# Mutating a nanobody against a DUF1330 domain

The target is a DUF1330 domain-containing protein from an unclassified member of the Paracoccaceae, and the binder is a 117-residue nanobody. Every structure and outcome here comes from prediction, and none has been measured.

Target sequence: MSKVVCIVTYKEITDQAKLAAYAAMAPATVEKYGGQFLARGYPVALRESGQQERTVVGIWESIDVALQWYESPEYKECLEVLGDGALHDIKFLDHI

Starting nanobody: QVQLVESGGGLVQAGDSLRLSCAASGRTVSFWLMGWFRQAPGKERERVASILVPGDSTDYADSVKGRFTISRDNAKRTLYLQMNTLKPEDTAVYYCAAWDDDDNLYWGQGTQVTVSS

Backbone model:
């Protein structure tokens, strides 16, 4: 199975406190389930229709491992804390 | 080492204004979110205001909307809180907070604001 890249973009941020609370918890769940961060932050440059949105890129050994993280009780707790504080855009792609 | 240092607190009368400052010093670290929190005796620490560093989008607690303004000066690495029309219920220790890109959270030591009737 190929490695998988997970790309998370934070669209509408409507509650900065909820987002901050999520951010305090979520990275540990990625590491616990075998993910590794490749990039975290706001774009350092934008082109075309690029949006100034916080983006997180992680890599996993397989889609099965990535989904085990996403569906984990620990990450679900993070999503509950985030609530409606921001819109997530989450995509999993095969790594080349 | 990253340090956040607040200043500008003090004793004032109801209706007065104060401006708090929070200077970041030490290692250069990129913050994505900064904020002001406060804690009154016997109460939990609460968010007062916060600002997303890119784009300067602000968020305020309902109790301070229209009275407090958060802002920052990127060149000076300084966060501000302009507090107008102060009320006795604004009495608290005010803390500066900042989150870096790795989601490490940094706190200042706090500055006391006391508003007498």

The site on the target centres on a helix carrying Q16, A17, L19, A20, A23, A24 and P27. Around it lie the loop residues I13, T14, D15, Y42, Q52 and R54, and R40 on a strand.

Numbering runs sequentially along each chain and follows no antibody scheme. The nanobody's binding loops are CDR1, CDR2 and CDR3. All mutations are in the nanobody, and each design is compared with the parent sequence, meaning the best one so far.

## Design 1: S50Y

S50, in CDR2, lies against target Q16 and hydrogen-bonds to it. The prediction for S50Y is a loss of binding, so serine stays.

Tyrosine reaches target Q16, A17 and A20 but lacks that bond. Binder S57 trades its backbone bond to Q16 for another hydrogen bond, while binder I51 and D59 lose theirs. The ring probably crowds a closely fitted polar network.

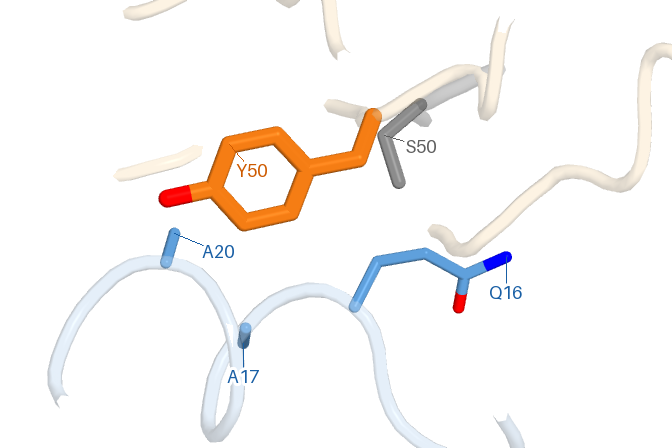
S50Y beside target Q16, A17 and A20, with the old side chain gray, the new one orange and target residues blue. Here and below, any dashes link polar atoms that lie close in one sampled model; the text counts only contacts that most of the models share.

## Design 2: D59F and D101E

D59, in CDR2, hydrogen-bonds to the backbone of target Q16, close to the like charge of target D15. D101, in CDR3, holds target R54 through a salt bridge and a backbone hydrogen bond. Once D59F and D101E are in the sequence, predicted affinity is far lower, and both are dropped.

The complex cannot be modelled reliably. Either polar anchor may have been disturbed, and the paired mutations cannot tell us which.

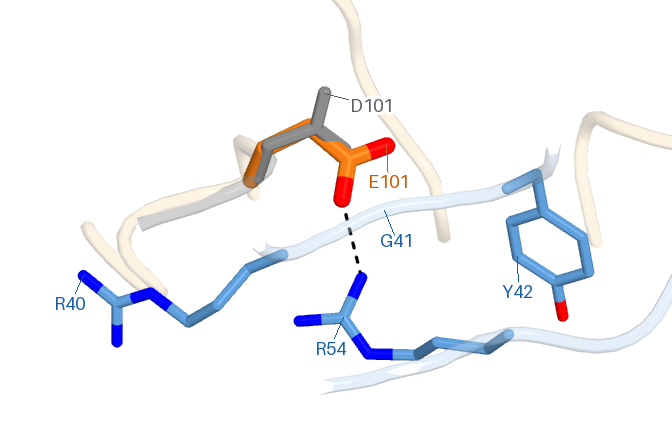
D101E with target R40, G41, Y42 and R54.

## Design 3: S50R and P54A

Within CDR2, S50 bonds to target Q16 and P54 rests on target Y42. The expected effect of S50R with P54A is much weaker binding, so the parent sequence stands.

No dependable binding arrangement emerges. Arginine may crowd Q16, as tyrosine seems to, but P54A could also contribute.

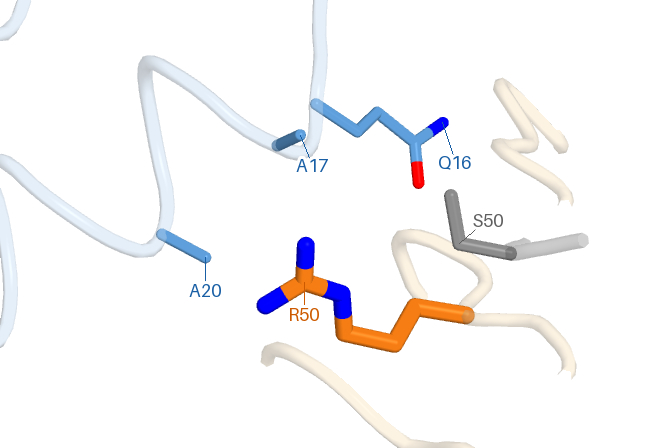
S50R with target Q16, A17 and A20.

## Design 4: P54N

Here only the proline against target Y42 changes. After P54N, the nanobody is predicted to hold the target about as tightly as the parent sequence does, and proline stays.

Asparagine keeps the Y42 contact and hydrogen-bonds to target Q52. A polar group must give up water to form such a bond, which may cancel the benefit.

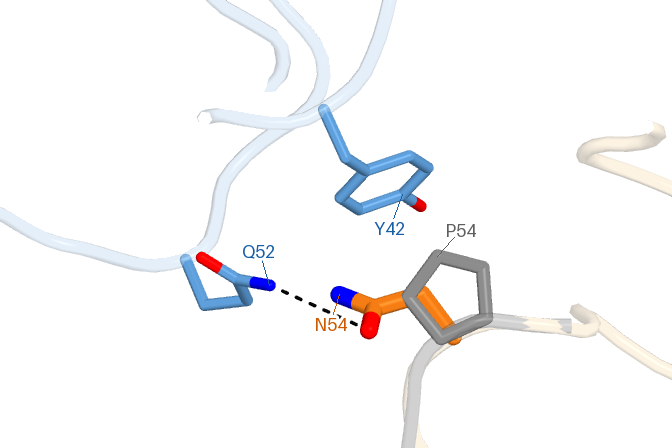
P54N with target Y42 and Q52.

## Design 5: W32E

W32, in CDR1, spreads across target L19, A23, Y42 and R54. Swapping in W32E is predicted to leave a far weaker binder, so tryptophan remains.

The nanobody's placement becomes uncertain. Glutamate could in principle pair with R54, but it probably cannot replace a broad ring against nonpolar side chains.

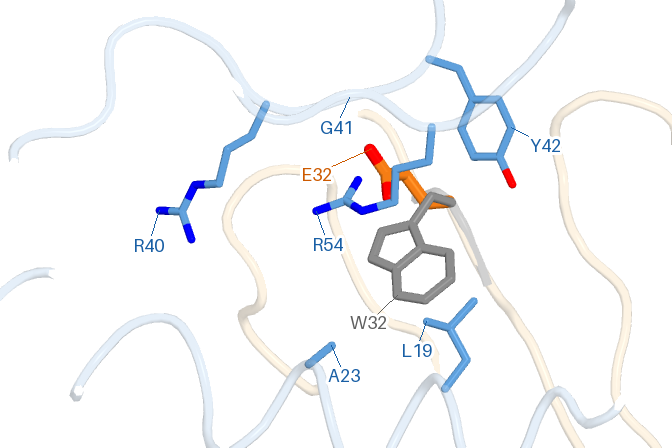
W32E laid onto the parent's pose, with target L19, A23, Y42 and R54.

## Design 6: P54V

P54, still resting on target Y42, now becomes valine. The computed verdict on P54V is a gain in binding, and this design becomes the parent sequence.

Valine touches target Y42 and Q52, although binder W32 loses Y42 and binder D103 loses its salt bridge to target R40. Asparagine reaches the same neighbours without benefit, so valine's branched, nonpolar shape may be what suits this spot.

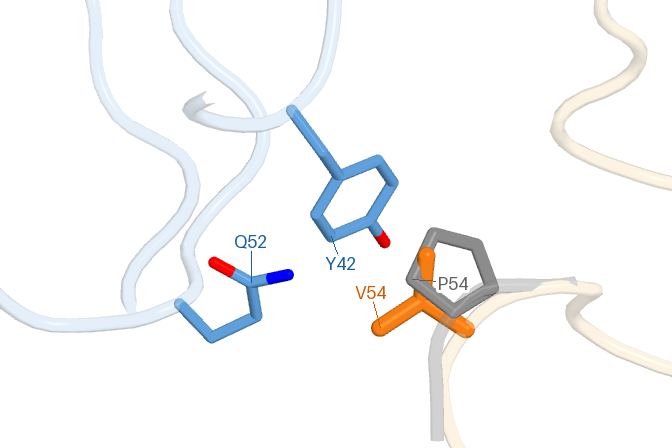
P54V with target Y42 and Q52.

## Design 7: L33F and S57K

L33, in CDR1, contacts target Q16 and A20, while S57, in CDR2, makes a backbone hydrogen bond to Q16. With L33F and S57K in place, modelled affinity is higher, and both are carried forward.

Phenylalanine extends to target L19, and lysine preserves the backbone bond. Binder W32 regains target Y42, framework F37 meets target A20, and binder W99 meets target A23. Fuller packing along the helix is a plausible cause, though neither mutation can be credited alone.

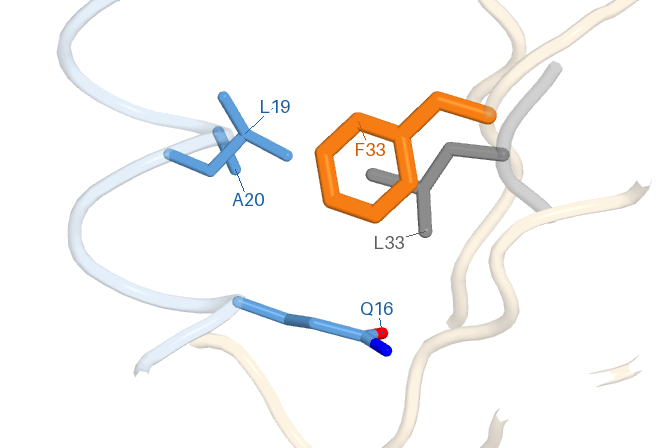
L33F with target Q16, L19 and A20.

## Design 8: S50P and D101K

Binder S50 bonds to target Q16, and binder D101 pairs with target R54. The likely effect of S50P with D101K is that predicted binding gets far weaker, so neither is kept.

There is no trustworthy complex to inspect. Proline removes a hydroxyl and constrains the backbone, while lysine brings positive charge toward an arginine. Either could be responsible.

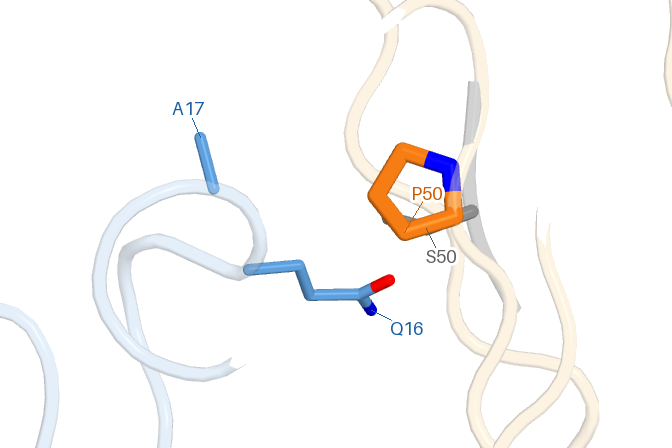
S50P laid onto the parent's pose, with target Q16 and A17.

## Design 9: D102Y

D102, in CDR3, lies against target R40, forming a salt bridge and a backbone hydrogen bond. After D102Y, the modelled grip is looser than that of the parent sequence, and aspartate stays.

Tyrosine retains the packing and the backbone bond but loses the salt bridge. Removing negative charge beside an arginine is the probable cost.

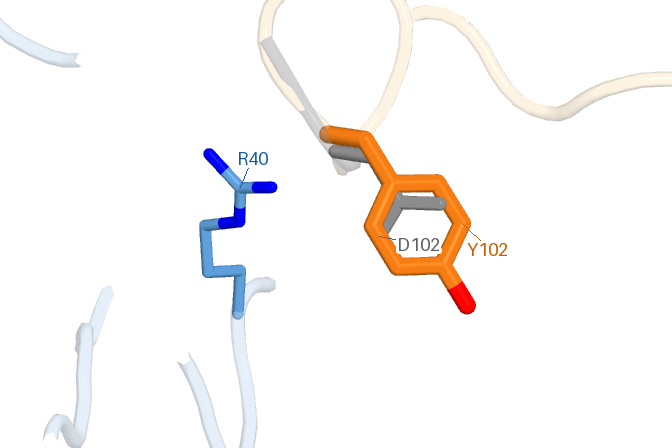
D102Y with target R40.

## Design 10: F33Y and D102T

Binder F33 covers target Q16, L19 and A20, and binder D102 pairs with target R40. Introducing F33Y and D102T is expected to give a much weaker binder, so both are discarded.

Tyrosine bonds to the Q16 backbone but leaves L19, and threonine keeps the R40 contacts except the salt bridge. Binder F37 and L105 lose target A20 and A24, respectively. Binder W32 gains target A23 and binder D103 bridges to R40, apparently without compensating. Altered packing, lost charge or both may be at fault.

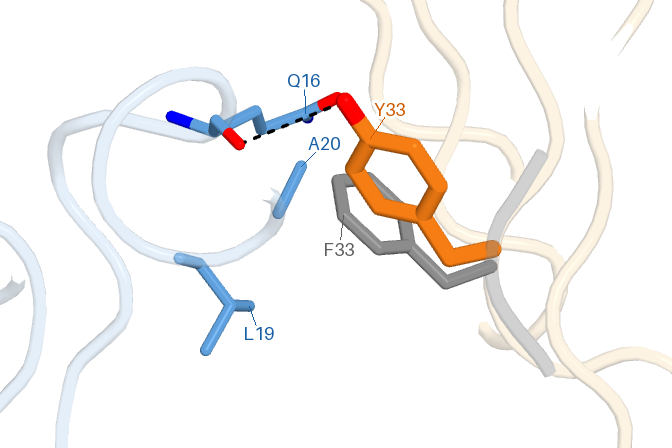
F33Y with target Q16, L19 and A20.

## Design 11: D102E

The aspartate paired with target R40 now becomes a longer acid. The prediction for D102E is essentially no change in binding, and the parent sequence is retained.

Glutamate keeps the packing and backbone bond, yet it too loses the salt bridge. That bridge alone therefore cannot explain D102Y. Negative charge near R40 may be enough, or tyrosine's bulk may carry its own penalty.

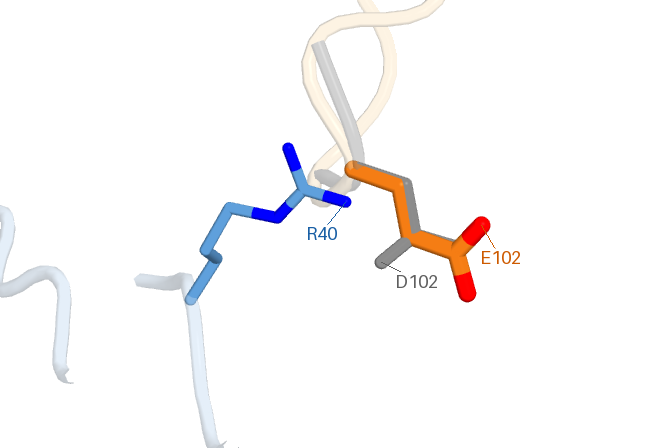
D102E with target R40.

## Design 12: T58A

T58, in CDR2, only grazes target Q16. Once T58A is in the sequence, computed affinity is lower, so threonine stays.

Alanine's contact is just as marginal, which explains little. However, binder D59 loses its bond to the Q16 backbone and binder F37 loses target A20, suggesting that threonine helps position other residues.

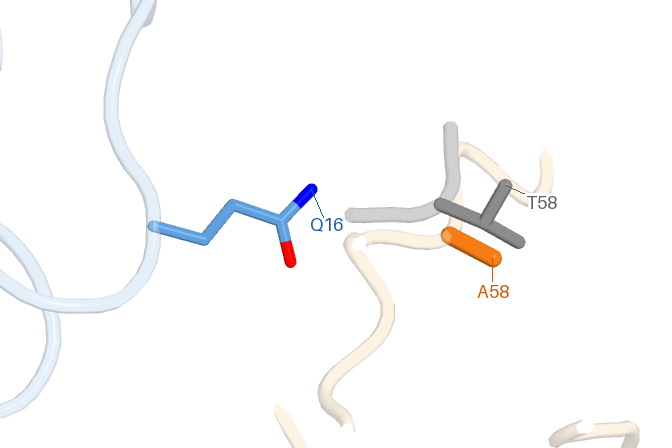
T58A with target Q16.

## Design 13: S50H

The serine bonded to target Q16 becomes histidine. The expected effect of S50H is far weaker binding, and it is not kept.

No convincing bound position is found. Together with S50Y, this single mutation suggests that there is too little room here for a ring, even one able to hydrogen-bond.

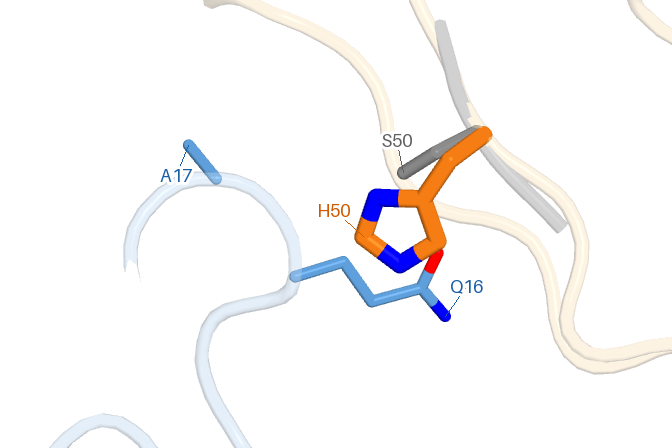
S50H laid onto the parent's pose, with target Q16 and A17.

## Design 14: D103R

D103, in CDR3, touches target P27 and forms a salt bridge with target R54. After D103R, the nanobody is predicted to hold on more loosely than the parent sequence, which stays in place.

Arginine keeps P27 and reaches the target's own F37, but the bridge disappears. Binder D101 gains a backbone bond to target R40, while binder D102 stops packing against it. The reversed charge near the target's arginines probably outweighs the added contact.

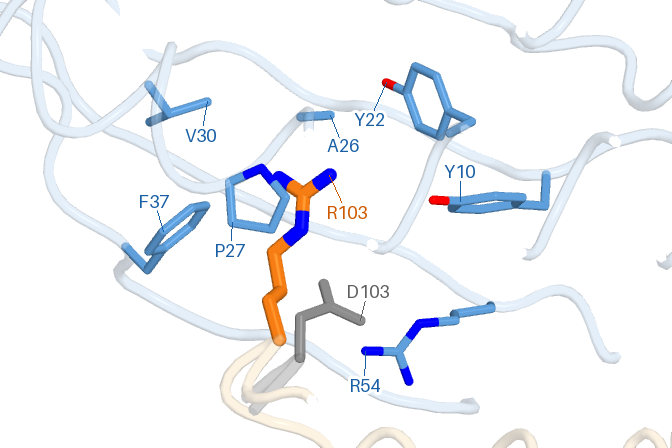
D103R among target residues including P27, F37 and R54.

## Design 15: F33A

Binder F33 lies over target Q16, L19 and A20. Swapping in F33A leaves a far weaker binder in the prediction, so phenylalanine remains.

The resulting complex is too uncertain to interpret. A methyl group presumably leaves empty much of the space that the ring fills against the helix.

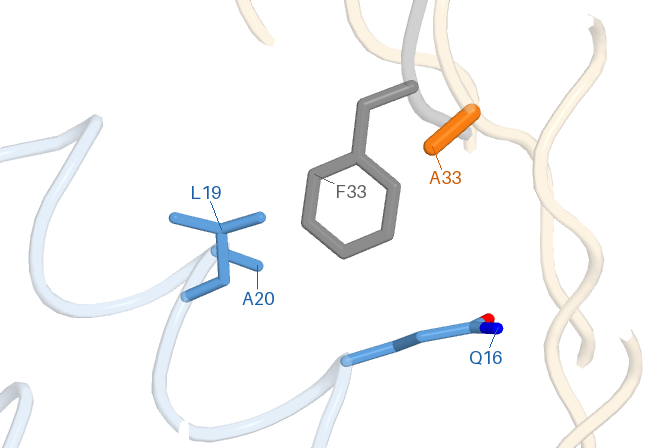
F33A with target Q16, L19 and A20.

## Design 16: L52K

L52, in CDR2, nestles against target I13 and Q16. The computed verdict on L52K is a large loss of binding, and leucine stays.

The nanobody has no well-defined placement. Lysine probably puts a charge where isoleucine favors a nonpolar partner.

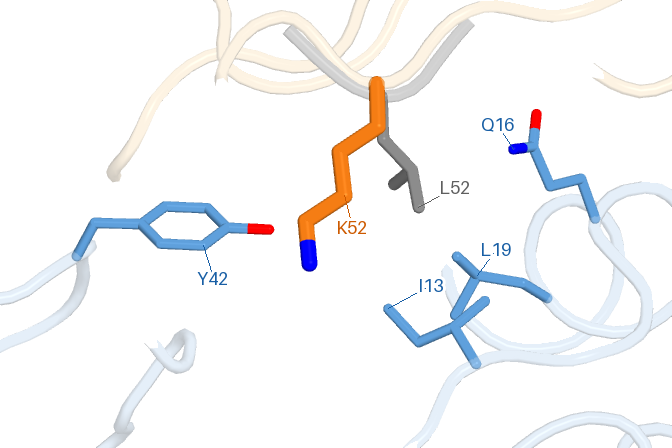
L52K laid onto the parent's pose, with target I13, Q16, L19 and Y42.

## Design 17: W99L

W99, in CDR3, sits on target A20 and A23. With W99L in the sequence, predicted affinity is higher, and the mutation joins the parent sequence.

Leucine contacts target A20 and A24. Binder W32 and D103 pick up target A23, and binder V54 picks up target Q52. In exchange, binder F33, F37 and S50 stop packing against target L19, A20 and Q16, respectively. The smaller side chain may let the loops settle more comfortably on this alanine-rich face.

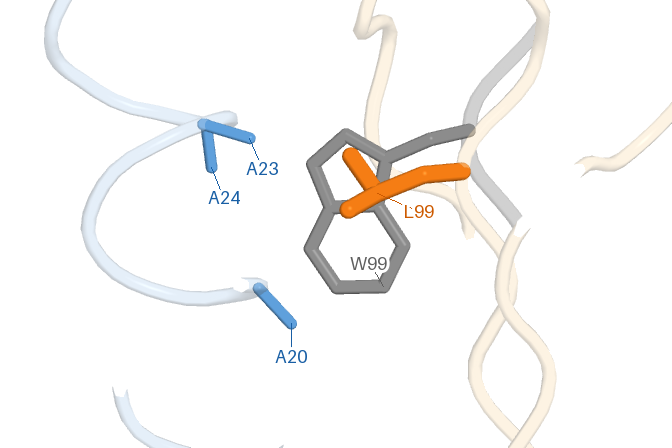
W99L with target A20, A23 and A24.

## Design 18: L52G and K57L

Binder L52 contacts target I13 and Q16, and binder K57 makes a backbone bond to Q16. The modelled effect of L52G with K57L is much weaker binding, so neither is carried forward.

Glycine scarcely reaches Q16, while the new leucine takes up I13. Binder positions 50, 51 and 57 lose their hydrogen bonds to Q16. Binder V53 replaces V54 against target Y42, and binder D103 bridges to target R40. Losing L52 may loosen CDR2 around Q16, though K57L could share the blame.

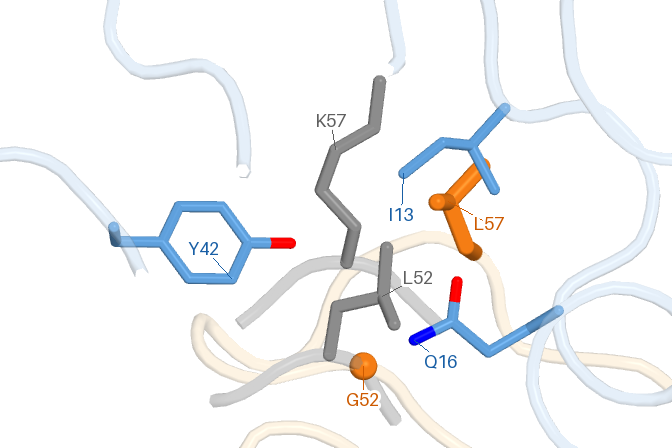
L52G and K57L with target I13, Q16 and Y42.

## Design 19: F33I

In the current parent sequence, F33 contacts target Q16 and A20. After F33I, the nanobody is expected to hold the target more loosely, and phenylalanine stays.

Isoleucine only brushes those residues, and binder L105 loses target A24. Binder S50 regains packing against Q16 and binder K57 bonds to the backbone of target I13, seemingly too little to compensate. This position appears to need reach as well as hydrophobicity.

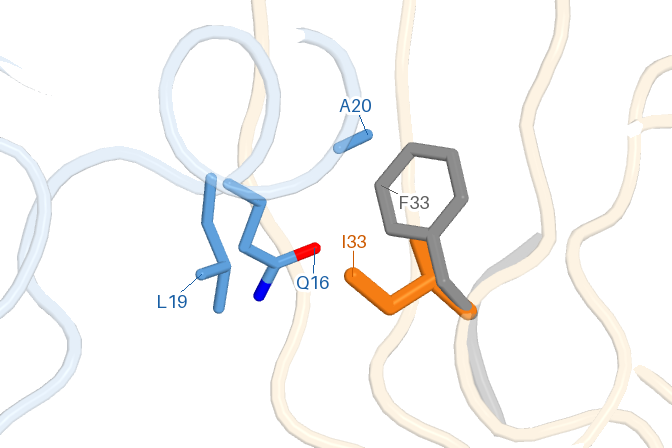
F33I with target Q16, L19 and A20.

## The final design: L33F, P54V, S57K and W99L

Design 17 is the best overall. It is predicted to bind far better than the starting nanobody, and its interface is modelled with confidence.

Final sequence: QVQLVESGGGLVQAGDSLRLSCAASGRTVSFWFMGWFRQAPGKERERVASILVVGDKTDYADSVKGRFTISRDNAKRTLYLQMNTLKPEDTAVYYCAALDDDDNLYWGQGTQVTVSS

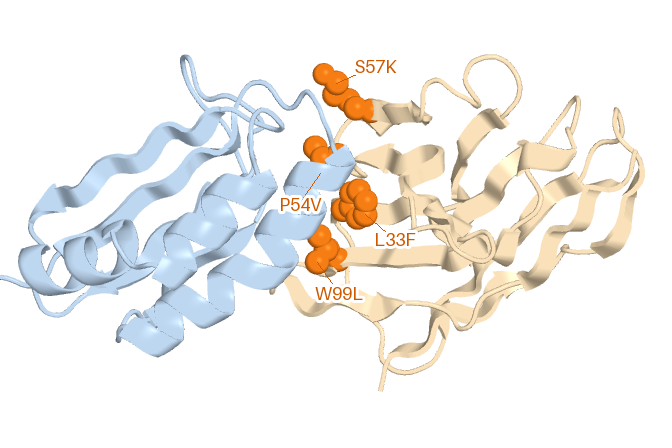
The final complex, with the target pale blue, the nanobody pale orange and the side chains that differ from the start as orange spheres.

## What this target wants from a binder

The predictions favor a close polar fit around target Q16, supplied by binder S50 and D59 and by backbone bonds from positions 51 and 57. Serine is preferred to rings at 50. Nonpolar L52 covers target I13 and Q16, and T58 seems to support the loop despite its slight contact.

Along the helix and target Y42, they favor hydrophobic side chains sized to each spot: tryptophan at binder position 32, phenylalanine at 33, valine at 54 and leucine at 99, with L105 against target A24. Shrinking position 33 costs predicted binding, whereas leucine outperforms tryptophan at 99.

Facing target R40 and R54, they favor an acidic CDR3 at positions 101 to 103. Glutamate is tolerated at 102, and the case for D101 is less direct because it changes only alongside other mutations.

The changes to avoid, on these predictions, are crowding target Q16, placing charge at binder positions 32 or 52, and removing or reversing the negative charge opposite the target's arginines.